# An antibody Fv against a Nitrospirota SPASM domain-containing protein

The starting design is an antibody Fv set against a 4Fe4S-binding SPASM domain-containing protein from Nitrospirota. Its heavy chain covers an aromatic patch, while its light chain meets nearby polar and acidic residues. All structures and binding outcomes here are computed, not measured.

Target: MIYWLHIARQNDRTMLHKDRCPAVPSHNITTDFWEGGWFEYPDKERALAAMEQSGTNDHRKCPLCKP

Starting design: VH: EVQLVQSGAEVKKPGSSVKVSCKASGGSFSKYGYSWVRQAPGQGLEWMGGIIHSLGAINYAQKFQGRVTITADESTSTAYMELSSLRSEDTAVYYCARAPLSTSSGRSYRISWGQGTLVTVSS VL: NFMLTQPHSVSESPGKTVTISCTRSSGSIGSYNVYWYQQRPGSAPTTVIYRSNNRPSGVPDRFSGSIDSSSNSASLTISGLKTEDEADYYCQSSDSSDPGRVFGGGTKLTVL

The two are predicted to dock like this:
Amino acid sequence: MIYWLHIARQNDRTMLHKDRCPAVPSHNITTDFWEGGWFEYPDKERALAAMEQSGTNDHRKCPLCKP
Amino acid sequence: EVQLVQSGAEVKKPGSSVKVSCKASGGSFSKYGYSWVRQAPGQGLEWMGGIIHSLGAINYAQKFQGRVTITADESTSTAYMELSSLRSEDTAVYYCARAPLSTSSGRSYRISWGQGTLVTVSS
Amino acid sequence: NFMLTQPHSVSESPGKTVTISCTRSSGSIGSYNVYWYQQRPGSAPTTVIYRSNNRPSGVPDRFSGSIDSSSNSASLTISGLKTEDEADYYCQSSDSSDPGRVFGGGTKLTVL
Repeated sequence: MIYWLHIARQNDRTMLHKDRCPAVPSHNITTDFWEGGWFEYPDKERALAAMEQSGTNDHRKCPLCKP
Repeated sequence: EVQLVQSGAEVKKPGSSVKVSCKASGGSFSKYGYSWVRQAPGQGLEWMGGIIHSLGAINYAQKFQGRVTITADESTSTAYMELSSLRSEDTAVYYCARAPLSTSSGRSYRISWGQGTLVTVSS
Repeated sequence: NFMLTQPHSVSESPGKTVTISCTRSSGSIGSYNVYWYQQRPGSAPTTVIYRSNNRPSGVPDRFSGSIDSSSNSASLTISGLKTEDEADYYCQSSDSSDPGRVFGGGTKLTVL
């Protein structure tokens, strides 16, 4: 099951989402690695590992999709 | 005291490929994002793409999609950029740059640039 | 996608202040961070402003960055100009919904 990270470095935050969460953009998803953006992972374990490597301190789970 | 050291200048024929290396001499490789930027003679800076190895993320500028491949080797702290199907218009200085992923306001934030690699494409 | 427009050149005397503009063609300038790079002739670029208004360590406090939402532009201001400030200056920004990073066309600063 695909999981998403939204990394927002200017807010020091990374948010975990499930696939098809309404908050995840539906197309033309891009990554701005200076500021962050949306990152796709094939499973939850890889998404959580990437969250720990994100460089942000405020790590959260999306309240909408409850990953 | 962080340095990005790039491979040496290259002269290439049209239709061939070039692979430029960028070795970091300090800091944990996984704590940085790497970017590739080129500058044609007398022209401005042009972003080509970037890699964040620890996030498994690679992004390419649309202009270069299909011709550029960006990779990294964590064990040697080296980022690579390969540009294929070279044309005379690809003659440029190619720079690597890196920035820390950390957002901590108590840390010094610095984008470091390599010295540049001249790639000349001529028949 | 979007463009960043800079003046082609600016000039000013030593000791004076110069402002280099960077105007964004679409999307709000204030929604995304702006970076400023200095490039002296024959050298690699260096960063003088990150995240719109912050200086890396080693960059003098006479360099400052600002955002003007009304003109949809960012500015690099250099006060107390020195001859060593003569260089090309590039702004850069991005859009998390649009691939890639965009540089402005560059501004040649001449210190007379």

Binder residues carry H: or L: for the heavy or light chain, and target residues have no prefix. Numbering is sequential along each chain.

CDR-H2 lies against Phe33 and Phe39, and CDR-H3 contacts Trp34, Arg9 and Asp12. CDR-L1 hydrogen-bonds to Gln10 and Glu35, and CDR-L3 to Thr30 and Asp32. Each step modifies the working design, meaning the best one so far.

## Step 1

Engineered into the starting design, H:Tyr34Gln + L:Tyr35Gln loosens predicted binding. In CDR-L1, L:Tyr35 rests against Glu35 and hydrogen-bonds to it, while H:Tyr34 in CDR-H1 only grazes Phe33. The variant cannot be placed reliably on the target, so its contacts are unknown. Both tyrosines stay.

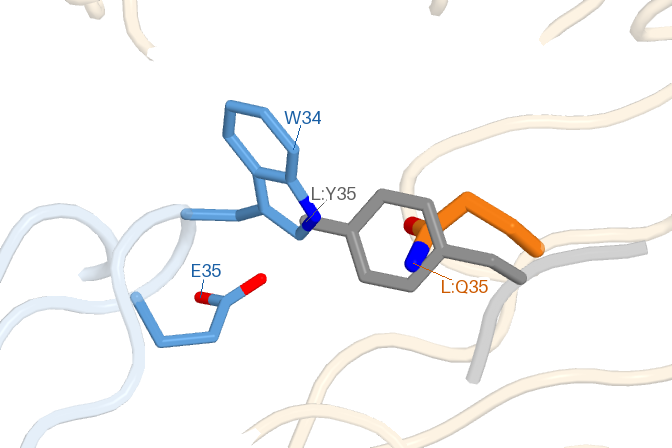
L:Tyr35Gln with the old side chain in gray, the new one in orange, and target residues Trp34 and Glu35 in blue. The close-ups each come from a single predicted structure, whose polar contacts are dashed; the description keeps to bonds found in a majority of the models.

## Step 2

For H:Leu55Met, the predicted result is a gain in binding over the working design. This CDR-H2 leucine contacts Phe39, Ala50 and Gln53, and its backbone hydrogen-bonds to Tyr41. Methionine keeps these and adds Ile7 and Ser54, probably because its longer, unbranched side chain reaches further into this largely nonpolar site. It is carried forward.

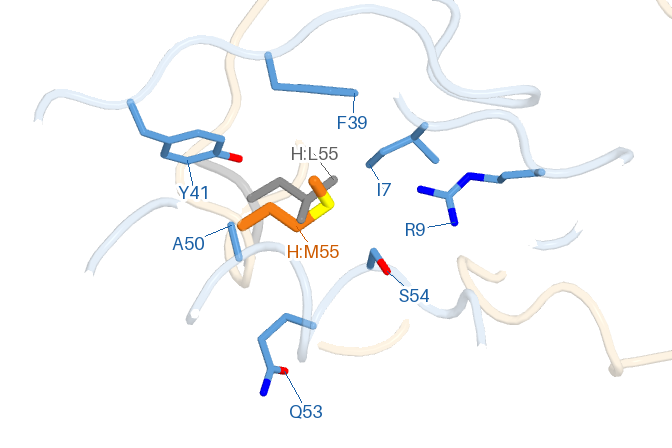
H:Leu55Met among target residues including Ile7, Phe39, Gln53 and Ser54.

## Step 3

Variant H:Ser54Tyr + L:Tyr35Trp is modelled as a compromised binder. The new CDR-H2 tyrosine contacts Gln53, as serine did. The tryptophan keeps the Trp34 contact and the hydrogen bond to Glu35 but no longer packs against that glutamate. H:Ile52 also loses Phe39 and H:Ile111 loses Trp34, suggesting that the added bulk disturbs the fit. Neither is kept.

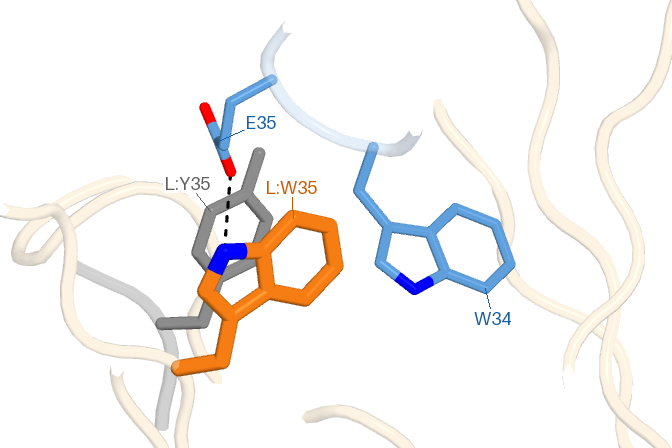
L:Tyr35Trp beside target Trp34 and Glu35.

## Step 4

Introducing H:Asn59Arg + H:Thr103Leu tightens predicted binding. In CDR-H2, asparagine lies against Thr31 and Phe33, whereas arginine contacts Phe39 and hydrogen-bonds to Thr31 and the Trp38 backbone. In CDR-H3, leucine retains the Arg9 contact but gives up threonine's bonds to Asp12 and Gly55. Arginine's reach may outweigh that loss, though this step cannot separate the replacements. Both are kept.

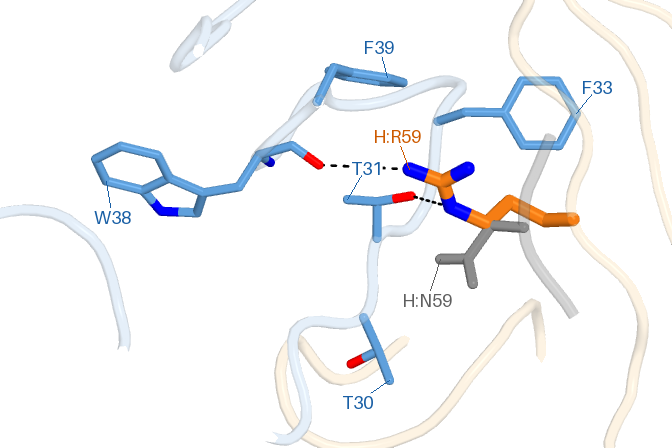
H:Asn59Arg near target Thr31, Phe33, Trp38 and Phe39.

## Step 5

Binding is computed for L:Asp98Arg + L:Arg101Phe, and the result is a gain. In CDR-L3, L:Arg98 preserves a backbone hydrogen bond to Thr30. L:Phe101 still contacts Trp34 but forfeits the salt bridge to Asp32. New hydrogen bonds join L:Gln92 to Trp34 and the backbones of L:Gly100 and Thr31, so the loop may be settling more closely. The pair enters the working design.

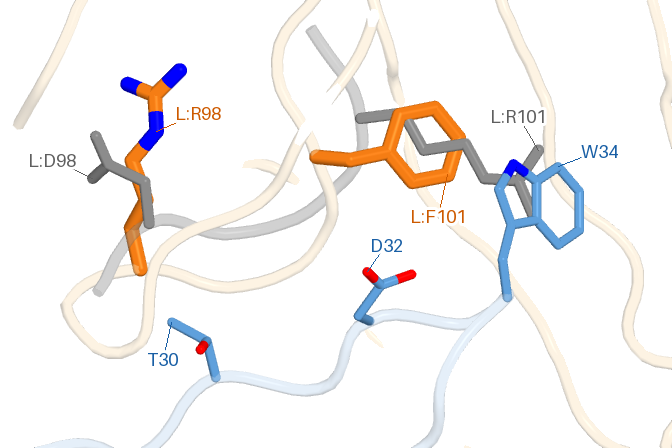
L:Asp98Arg + L:Arg101Phe with target Thr30, Asp32 and Trp34.

## Step 6

Variant H:Met55Leu behaves as a weaker binder in the prediction. Leucine reaches Ile7 this time but misses Ser54, and H:Ile52 loses Phe39. This agrees with step 2, and methionine stays.

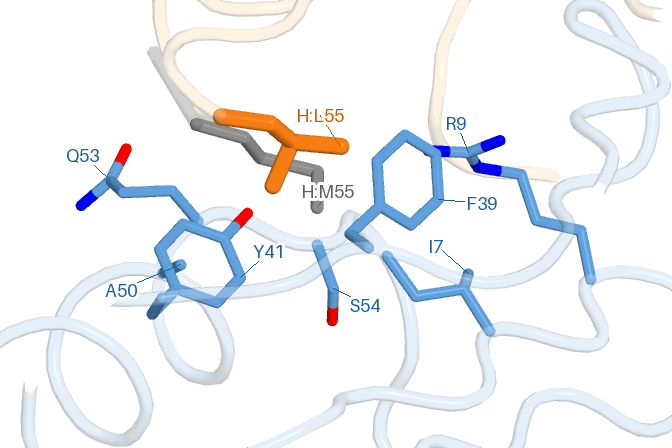
H:Met55Leu with target Ile7, Phe39, Ala50 and Ser54.

## Step 7

Built into the working design, H:Met55Leu + H:Leu101Arg greatly loosens predicted binding. H:Leu55 misses Gln53 and Ser54. In CDR-H3, H:Leu101 lies against Arg9 and bonds to it through its backbone, whereas arginine contacts Gly55 instead. The drop exceeds that of step 6, implicating the arginine, perhaps through repulsion from Arg9. Both are discarded.

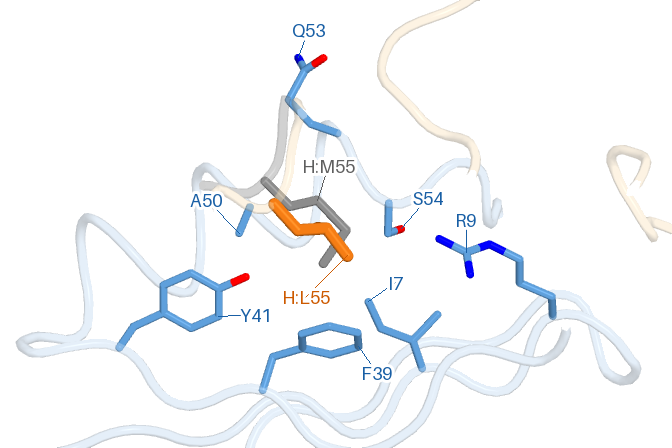
H:Met55Leu near target Ile7, Arg9, Gln53 and Ser54.

## Step 8

For H:Ala57Tyr, the computed result is a large loss of binding. This CDR-H2 alanine sits against Phe39. Tyrosine adds Thr31 and Phe33, but the backbone bond between L:Gly100 and Thr31 disappears. The ring probably crowds a space suited to a methyl group, so extra contacts need not mean a better fit. Alanine stays.

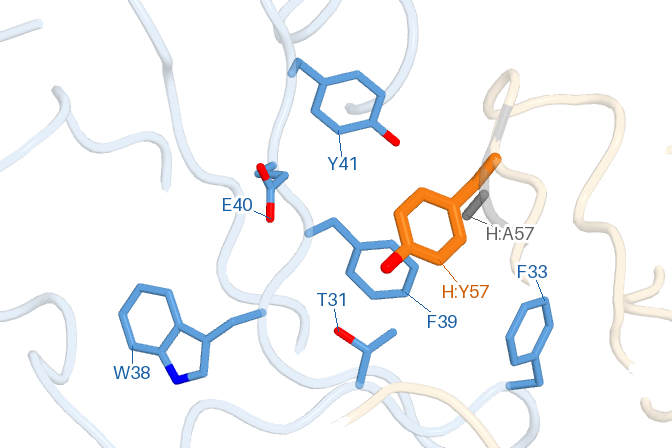
H:Ala57Tyr among target Thr31, Phe33 and Phe39.

## Step 9

Variant H:Ile51Met + L:Ser96Gly is predicted to bind about as well as the working design. Before and after, the CDR-H2 position only brushes Phe33, and the CDR-L3 position skims the area of Asn28 and Thr30. L:Gln92 loses its bond to Trp34 with no evident net cost. The working design is unchanged.

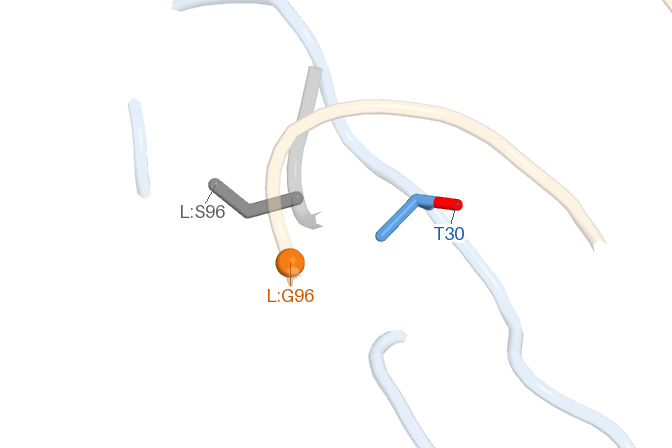
L:Ser96Gly beside target Thr30.

## Step 10

Introducing H:Met55Leu + H:Arg59Asn sharply weakens predicted binding. Leucine again misses Ser54. In the working design, H:Arg59 now lies against Thr31 and Phe33 and forms a salt bridge with Glu40, while the shorter, neutral asparagine hardly reaches the target. Comparison with step 6 suggests that arginine makes its own contribution. Neither reversal is kept.

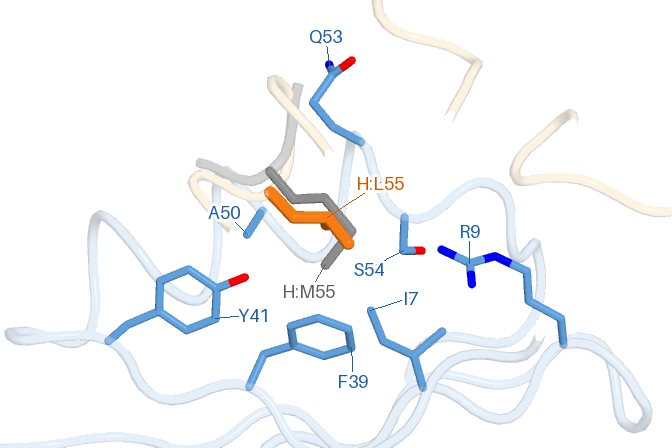
H:Met55Leu with target Phe39, Tyr41, Gln53 and Ser54.

## Step 11

Binding is modelled for H:Gly50Val + L:Gln92Phe, and the result is a large loss. H:Gly50 in CDR-H2 grazes Phe33 and L:Gln92 in CDR-L3 hydrogen-bonds to Trp34, but neither replacement holds a stable target contact. Other binder residues lose contacts with Thr31, Phe33 and Trp34, as though added bulk displaces that stretch. Both are dropped.

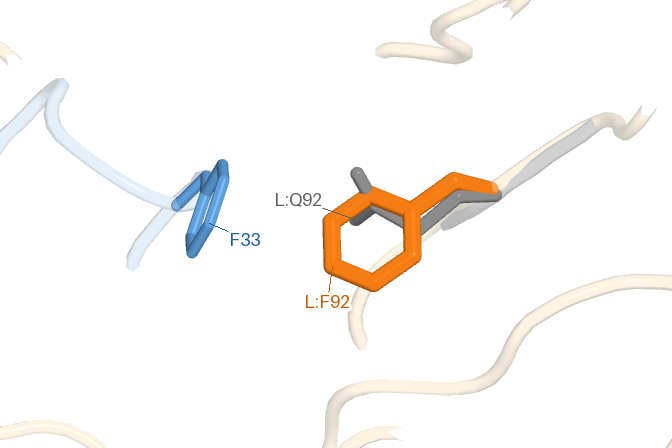
L:Gln92Phe with target Phe33, the old binder overlaid on the new pose.

## Step 12

Variant H:Ser35Thr + L:Pro99Thr is modelled as a poorer binder. In CDR-H1, threonine contacts Trp34 as serine did, and the CDR-L3 position remains marginal. H:Met55 loses Ala50, but the contacts do not clearly explain the result. Neither is kept.

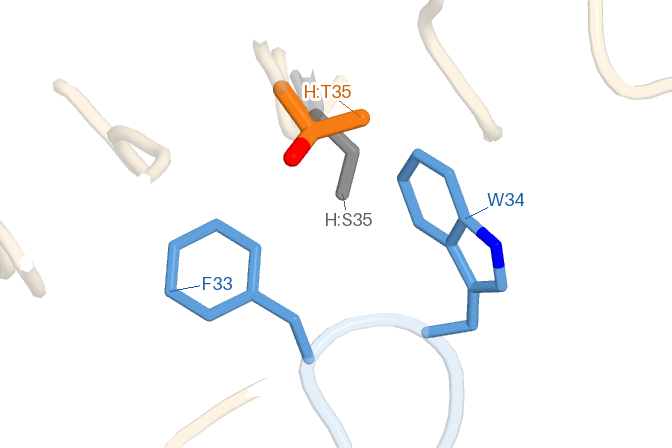
H:Ser35Thr beside target Phe33 and Trp34.

## Step 13

Engineered into the working design, H:Leu103Gln + H:Tyr109Phe tightens predicted binding. In CDR-H3, glutamine keeps the Arg9 contact and adds a hydrogen bond to the Trp34 backbone, which leucine's side chain cannot make. Phenylalanine settles against Trp34, which tyrosine scarcely reached, and H:Ser104 gains Asp12. Either replacement could be responsible, and both are carried forward.

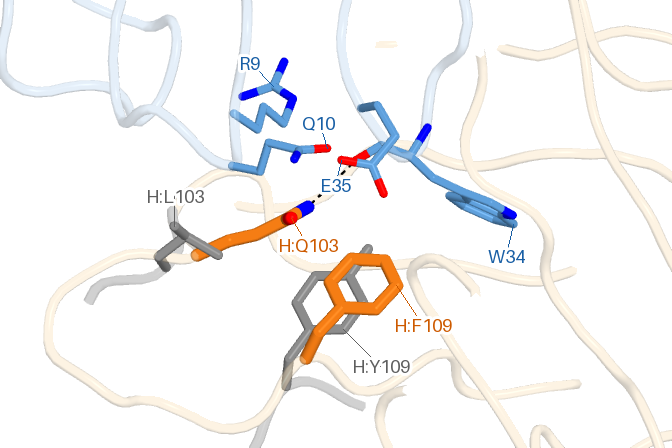
H:Leu103Gln + H:Tyr109Phe with target Arg9, Gln10, Trp34 and Glu35.

## Step 14

For H:Met55Gln + H:Arg59Met, the predicted result is a steep loss of binding. Glutamine hydrogen-bonds to Arg9 but leaves Phe39, Gln53 and Ser54. H:Met59 contacts Thr31, Phe33 and Phe39, without arginine's bonds to Thr31, Trp38 and Glu40. The pair likely mismatches polarity at both sites and is discarded.

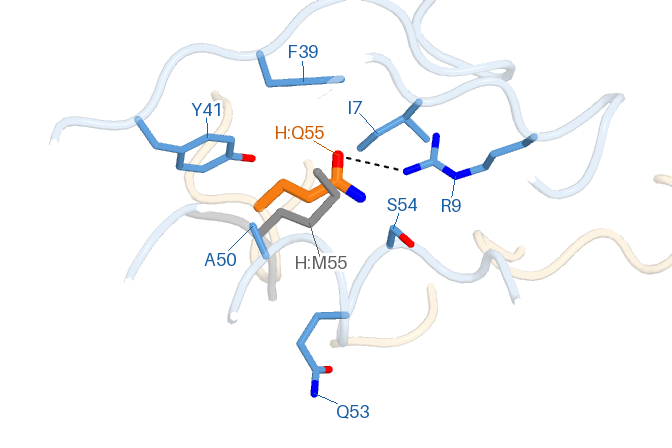
H:Met55Gln among target Ile7, Arg9, Phe39 and Gln53.

## Step 15

Variant H:Gly50Arg + L:Ser96Thr behaves as a severely compromised binder in the prediction. Where glycine only grazed Phe33, arginine hydrogen-bonds to Thr31, but H:Arg59 loses Phe33 and its Glu40 salt bridge. The arginines may compete for space. L:Thr96 remains as peripheral as serine. Neither is kept.

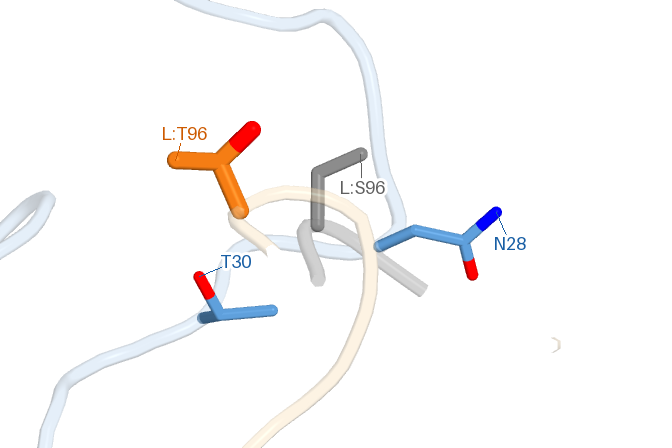
L:Ser96Thr near target Asn28 and Thr30.

## The final design and what the target favors

The best design comes from step 13 and is predicted to bind far better than the start, with a confidently modelled interface. It carries H:Leu55Met + H:Asn59Arg + H:Thr103Gln + H:Tyr109Phe + L:Asp98Arg + L:Arg101Phe.

Final design: VH: EVQLVQSGAEVKKPGSSVKVSCKASGGSFSKYGYSWVRQAPGQGLEWMGGIIHSMGAIRYAQKFQGRVTITADESTSTAYMELSSLRSEDTAVYYCARAPLSQSSGRSFRISWGQGTLVTVSS VL: NFMLTQPHSVSESPGKTVTISCTRSSGSIGSYNVYWYQQRPGSAPTTVIYRSNNRPSGVPDRFSGSIDSSSNSASLTISGLKTEDEADYYCQSSDSSRPGFVFGGGTKLTVL

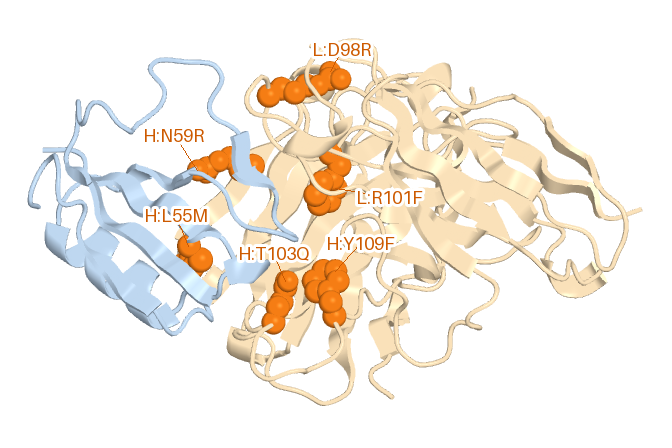
The final complex, with the target in pale blue, the binder in pale orange and side chains that differ from the start as orange spheres.

The predictions most clearly favor a CDR-H2 with flexible, nonpolar H:Met55 beside Ile7 and Phe39, small H:Ala57 against Phe39, and long, positive H:Arg59 reaching Thr31 and Glu40.

Around Trp34, they favor nonpolar packing from H:Phe109, H:Ile111 and L:Phe101, with hydrogen bonds from H:Gln103 to its backbone and from L:Tyr35 to neighboring Glu35. These preferences rest on contacts and paired replacements, so individual contributions are less certain.

The predictions argue against a positive charge in place of H:Leu101 beside Arg9, a large ring in place of H:Ala57 and, on paired evidence, larger residues in place of H:Gly50. They favor filling the available space while keeping the existing contacts along Thr31 to Glu35.